Student: What surface does this 92-residue minibinder cover on its target, a phosphotransferase system EIIB component type 2/3 domain-containing protein?

The target sequence: MKQYNVLSVCGSGTVTSSMVAEKLREALEEKGYRITTTEARPTEALQLAQGGTFDFITYTSPLPEGDYGVPVVNAIGFLTGFGDEEFLEEIDGVLAELDKQ

The starting binder: SLKMYFVGWSAEDQIEFMLFFLEENRAKVPDEKLYEDTYNKLLEFAGQASDKTVDELMDRFLDIIDDAKANGKGISSVVASFLDLLEEFLNQ

This is the structural model for those sequences.
Amino acid sequence: MKQYNVLSVCGSGTVTSSMVAEKLREALEEKGYRITTTEARPTEALQLAQGGTFDFITYTSPLPEGDYGVPVVNAIGFLTGFGDEEFLEEIDGVLAELDKQ
Amino acid sequence: SLKMYFVGWSAEDQIEFMLFFLEENRAKVPDEKLYEDTYNKLLEFAGQASDKTVDELMDRFLDIIDDAKANGKGISSVVASFLDLLEEFLNQ
């Protein structure tokens, strides 16, 4: 089972970010994926992405303009429940593409 | 409940999230006037609201989303209810 390193970007508060990351981890583990998440605020996301070894990024707050170097996926629908199926389909596509590499 | 995901968020981040929600769901709101009116009212609210008033709006906004999910309503219904809420707050 392949493991992926994910940068989870949420607004204020590390407790809130951890809850979103846990929800993502549980959903992806049910699909047979193993992920490790790192939580970040939008203002630190670009620097962390450029300095780290992340496979993809999820966000529930707007990301600053810049080159993140990995796929970025909007998680607002996953959080609110209006578009969680679309989010999980997008993640499946990202993971499938990463597996080709 | 959605409210637990936003515990401790600043007023600025809460406003930004509500704007972001509208922007990311633009395609699901075919009524252009409804979308534009809601967006503009949220900007107007953000320009004058106290942190406490933002907390109150956010709590009510998240209730609208939870209610829409529970009752099978779509995004246009959420945005319409949000516009009504913003008008309530702006009119005192």

Tutor: It covers the target's loops around S12, P62 and F82, plus a hydrophobic helical surface including M19, V20, I76 and L79. Every structure and outcome here is computed, with nothing measured in an assay.

Student: Binder K69 hydrogen-bonds to the target's G81 backbone and touches G81 and F82. Does K69D make it bind better?

Tutor: No, predicted binding stays about the same. Aspartate keeps only the F82 contact, suggesting the hydrogen bond is dispensable. The start remains the running best.

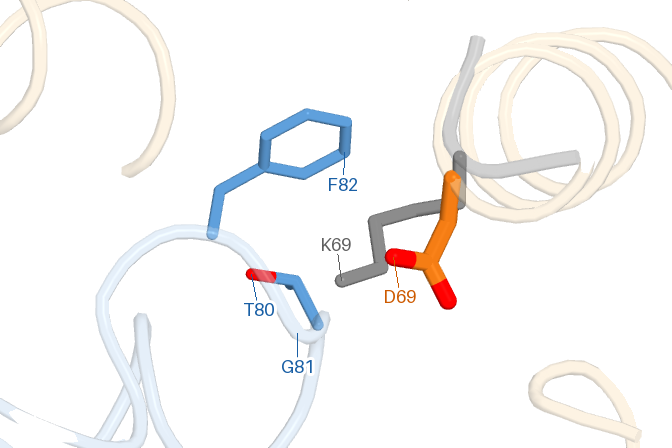
K69D beside target T80, G81 and F82, with the old side chain gray, the new orange and target residues blue. The close-ups each come from a single predicted structure, whose polar contacts are dashed; the text counts only contacts that most of the models share.

Student: Binder F6 rests on target L79, and I65 on target F82. Is the F6H, I65Q variant a better binder?

Tutor: No, it's predicted to be far poorer, with no reliable placement on the target. Making two hydrophobic contacts polar probably hurts, though their shares are unknown.

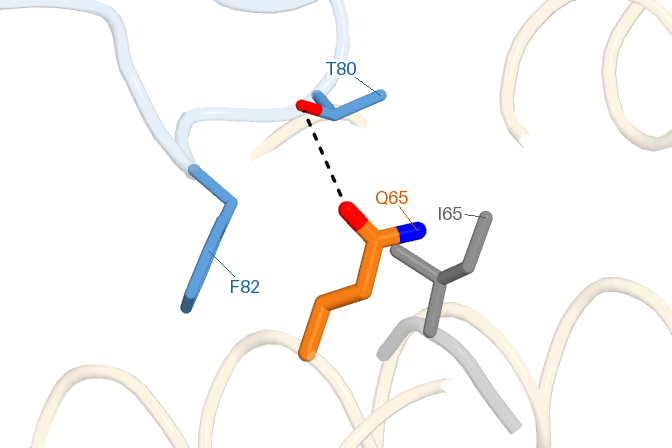
I65Q beside target T80 and F82.

Student: Any benefit from K69I, replacing the lysine on target G81 and F82, plus F82L? The binder's own F82 has no lasting target contact.

Tutor: None, the pair is a large predicted liability, leaving the binding mode uncertain. Since aspartate is tolerated at 69, branched isoleucine or disturbed packing within the binder seems likelier than the lost lysine.

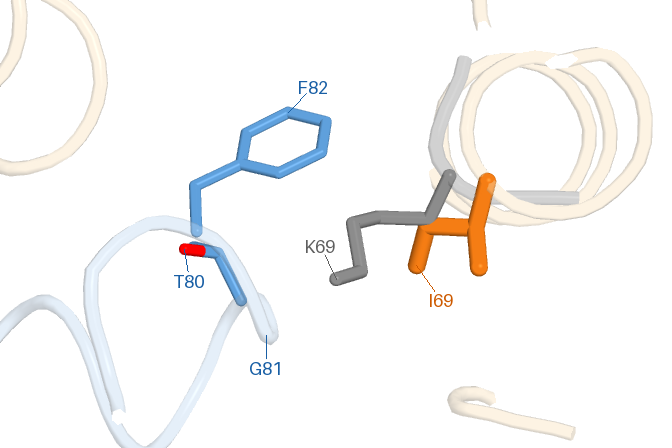
K69I beside target T80, G81 and F82.

Student: Binder D13 hydrogen-bonds to target S12 and forms a salt bridge with R41, while binder E16 touches target P62. What happens with D13E and E16K?

Tutor: Predicted binding gets much weaker, and no dependable complex emerges. The longer acid or the reversed charge may fit these loops badly.

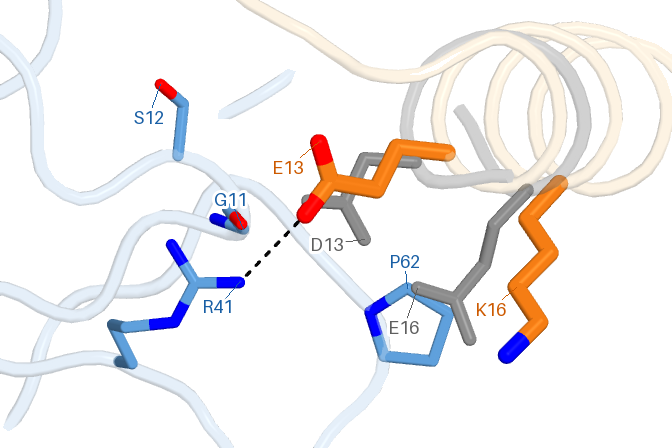
D13E and E16K beside target G11, S12, R41 and P62.

Student: Binder Y5 lies against target M19, V20, K23 and L79, its backbone hydrogen-bonding to T16. Binder F6 shares L79. Do Y5Q and F6T help?

Tutor: No, modelled binding is worse, with no clear docking position. Smaller polar side chains probably cover this greasy patch less well than two rings.

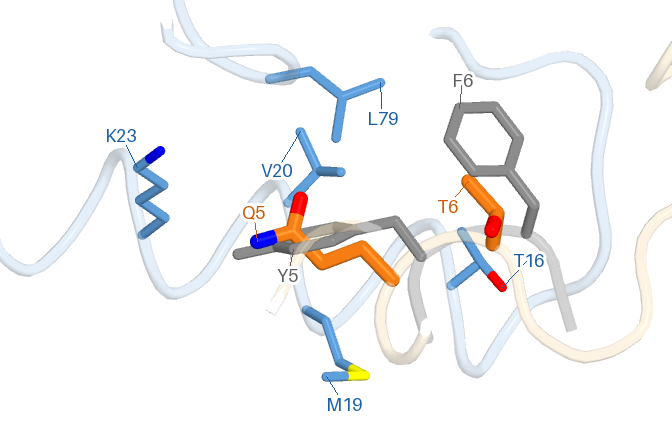
Y5Q and F6T beside target T16, M19, V20, K23 and L79.

Student: Does F6Q with D13Q beat the running best? The phenylalanine meets target L79, and the aspartate target S12 and R41.

Tutor: No, it's a poorer binder in the predictions. Q6 only grazes target T16, while Q13 touches target G11 and hydrogen-bonds to its backbone. Binder W9 loses G11, and binder E16 loses P62. The new bond apparently cannot offset the losses.

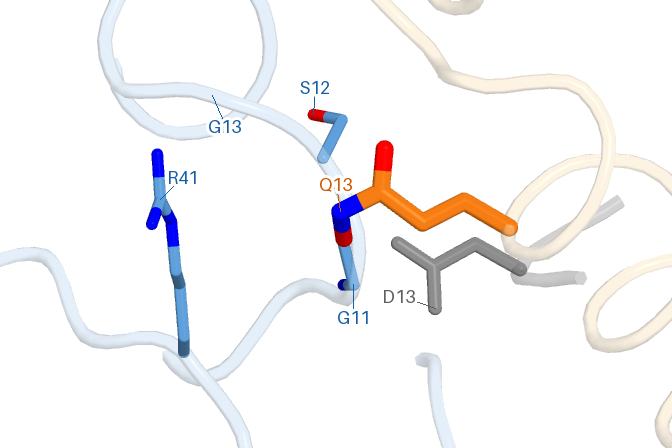
D13Q beside target G11, S12, G13 and R41.

Student: Binder W9, in a loop, touches target G11, S12 and T16, hydrogen-bonding to the last two. Any benefit from W9N?

Tutor: No predicted benefit, no harm. Asparagine keeps a bond to T16, and binder F17 gains target L79, perhaps compensating for the ring. W9 stays.

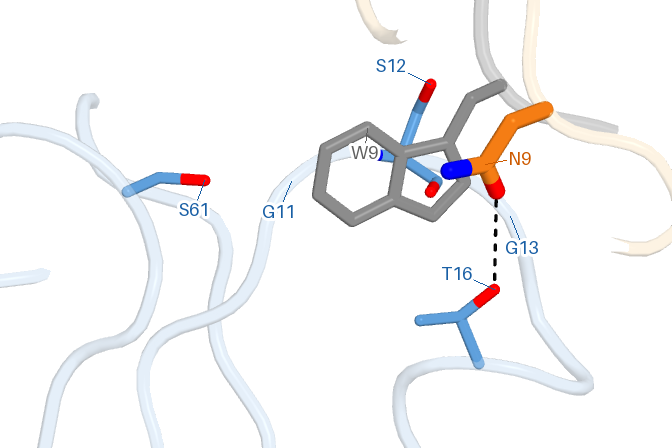
W9N beside target G11, S12, G13, T16 and S61.

Student: What happens if we combine Y5Q and D13Q, changing the tyrosine on the target's M19 patch and the aspartate on its S12 and R41?

Tutor: Computed binding weakens, and the contacts are uncertain. Both mutations appear in other losing pairs but never alone, so either could be responsible.

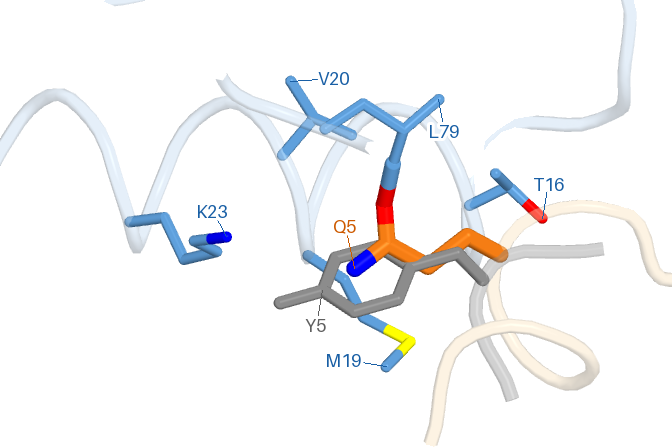
Y5Q beside target T16, M19, V20, K23 and L79.

Student: E24, in the binder's second helix, hydrogen-bonds to target N74 and touches I76. Does E24R improve binding?

Tutor: No, predicted binding is far worse, with no settled pose. Arginine cannot accept a hydrogen bond as glutamate does, and it may repel binder K28, which pairs with target E86.

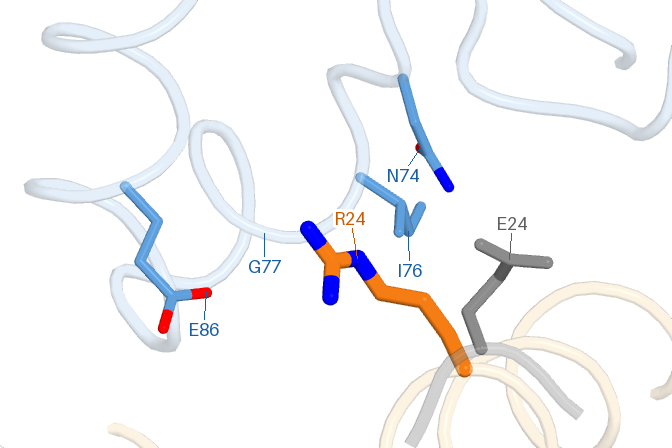
E24R beside target N74, I76, G77 and E86.

Student: Binder E16 touches target P62, and binder F20 sits against target Y59, T60, S61, P62 and I76. Is the E16N, F20M version better?

Tutor: Yes, it's the better predicted binder and becomes the running best. Both positions keep their partners. Binder W9 gains target T60 and F17 gains T80, while binder F21 loses I76 and K69 stops packing against G81. Flexible methionine may fit more easily, or removing the charge may help.

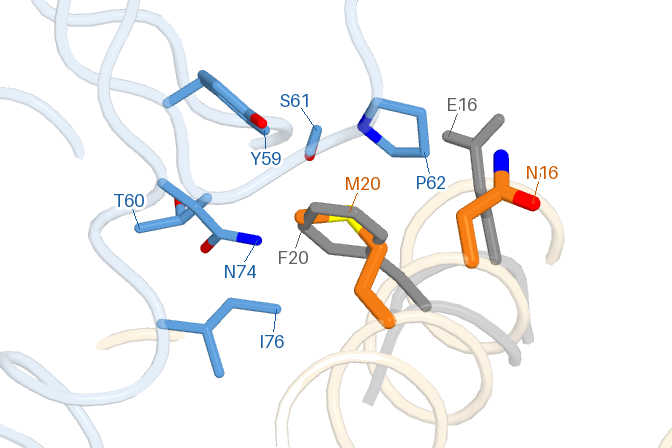
F20M and E16N beside target Y59, T60, S61, P62 and I76.

Student: Any benefit from Y5S with M20F? Tyrosine covers target M19, V20, K23 and L79, and methionine covers target Y59 through P62 and I76.

Tutor: None, it's a large liability by prediction. F20 keeps methionine's partners, but S5 reaches only M19, which binder M4 loses. Stripping that patch probably matters, although the reversion may contribute.

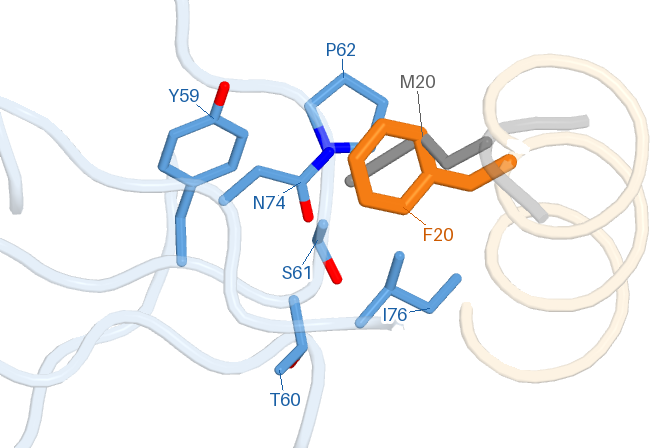
M20F beside target Y59, T60, S61, P62 and I76.

Student: What happens with M20W at that same site, plus F21S, replacing a ring on target T80?

Tutor: Expected binding drops sharply, and no trustworthy arrangement appears. Tryptophan may crowd the site while serine removes hydrophobic surface.

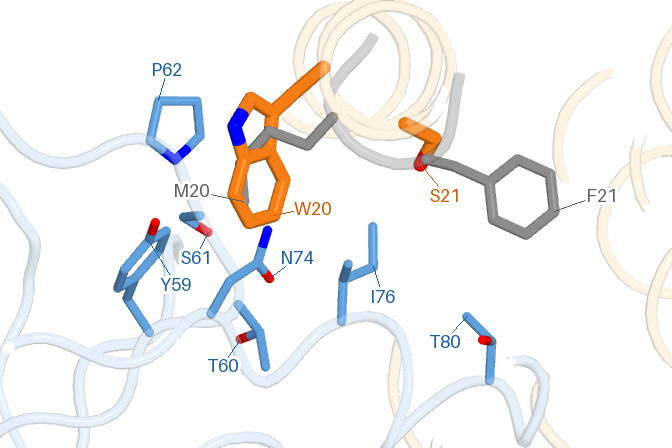
M20W and F21S beside target Y59, P62, I76 and T80.

Student: Does F21S alone, changing just that contact with target T80, improve binding?

Tutor: No, modelled binding is far worse. Serine merely brushes target I76. The ring seems important, and its loss could explain the previous result without any crowding by tryptophan.

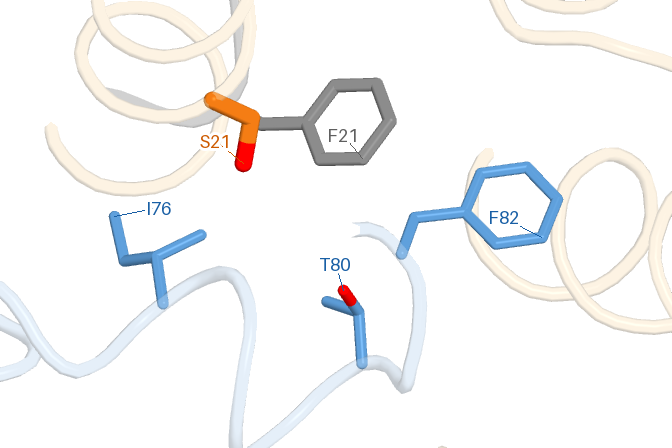
F21S beside target I76, T80 and F82.

Student: In the running best, binder D13 touches only target G11. Is the D13L version better?

Tutor: Yes, it's predicted to be better, and L13 is carried forward. Leucine keeps G11, while binder Y5 gains target C10 and T60, hydrogen-bonding to T60. Binder M4 and F17 lose target M19 and T80, respectively. With aspartate's polar partners already gone, a nonpolar residue may be easier to bury.

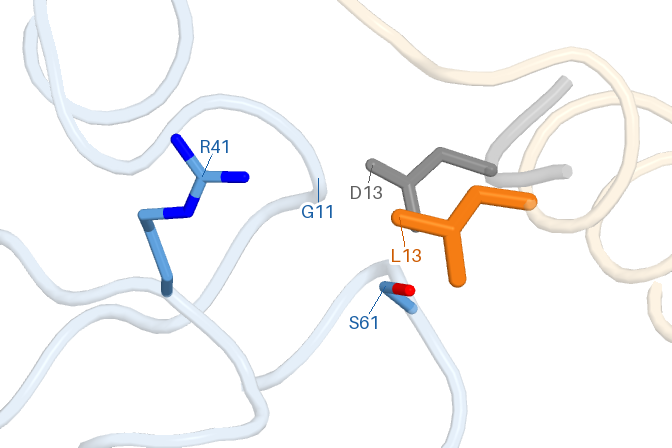
D13L beside target G11, R41 and S61.

Student: Any benefit from F21Y with E24Q? Phenylalanine meets target T80, while glutamate bonds to target N74 and touches I76.

Tutor: None, the computed penalty is large, with no convincing bound structure. An added hydroxyl or a lost charge could be responsible, at two positions that already look sensitive.

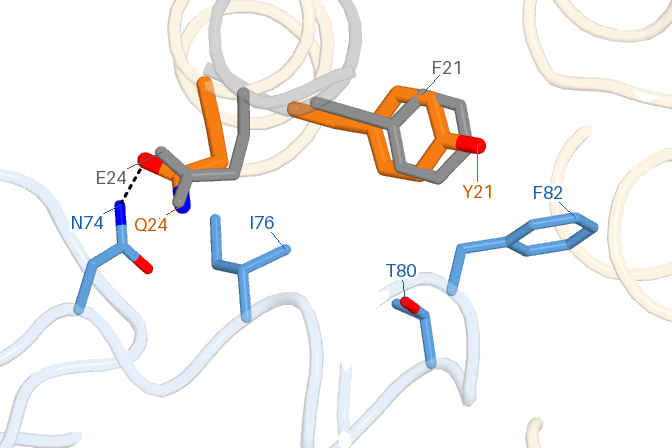
F21Y and E24Q beside target N74, I76, T80 and F82.

Student: Binder Q14 has no consistent target contact, and binder K73, in a loop, only skims target F82. What happens with Q14K and K73E?

Tutor: Predicted binding improves, so both are kept. K14 still has no steady partner and E73 still skims F82, though binder Y5 gains target S17. The contacts don't really explain this gain.

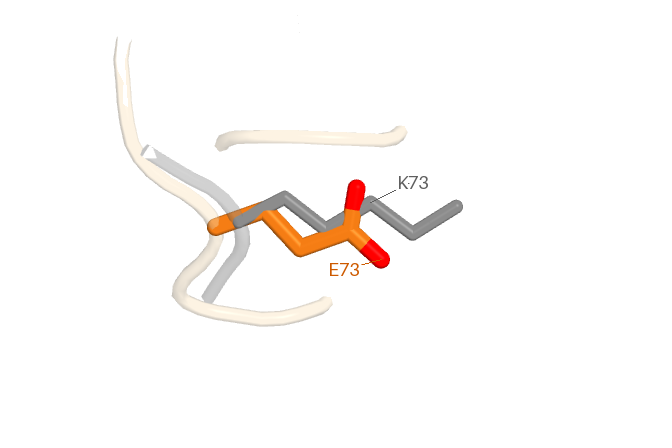
K73E, with no target residue close enough to draw.

Student: Which design is best overall?

Tutor: The one carrying D13L, Q14K, E16N, F20M and K73E. It is predicted to bind far better than the start, with a confidently modelled interface.

Its sequence: SLKMYFVGWSAELKINFMLMFLEENRAKVPDEKLYEDTYNKLLEFAGQASDKTVDELMDRFLDIIDDAKANGEGISSVVASFLDLLEEFLNQ

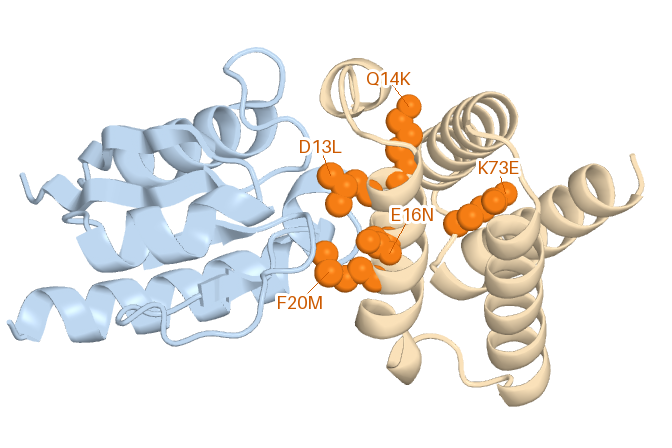
The final complex, with the target pale blue, the binder pale orange and side chains that differ from the start as orange spheres.

Student: What does this target want from a binder?

Tutor: The predictions favor broad hydrophobic coverage. Binder Y5 and F6 supply rings for the target's M19, V20 and L79 patch, binder F17 and F21 cover target I76, L79 and T80, and binder I65, A68, I75 and V78 surround target F82. They also favor leucine at binder position 13 and N16 together with M20 by target P62, along with polar links from binder E24 to target N74 and binder K28 to target E86.

Binder positions 9 and 69 each tolerate a smaller polar residue, and K14 with E73 helps for unclear reasons. The clearest things to avoid are serine at 21 and arginine at 24. Polar replacements at 5, 6 and 65 also look unfavorable, though that evidence comes only from paired mutations.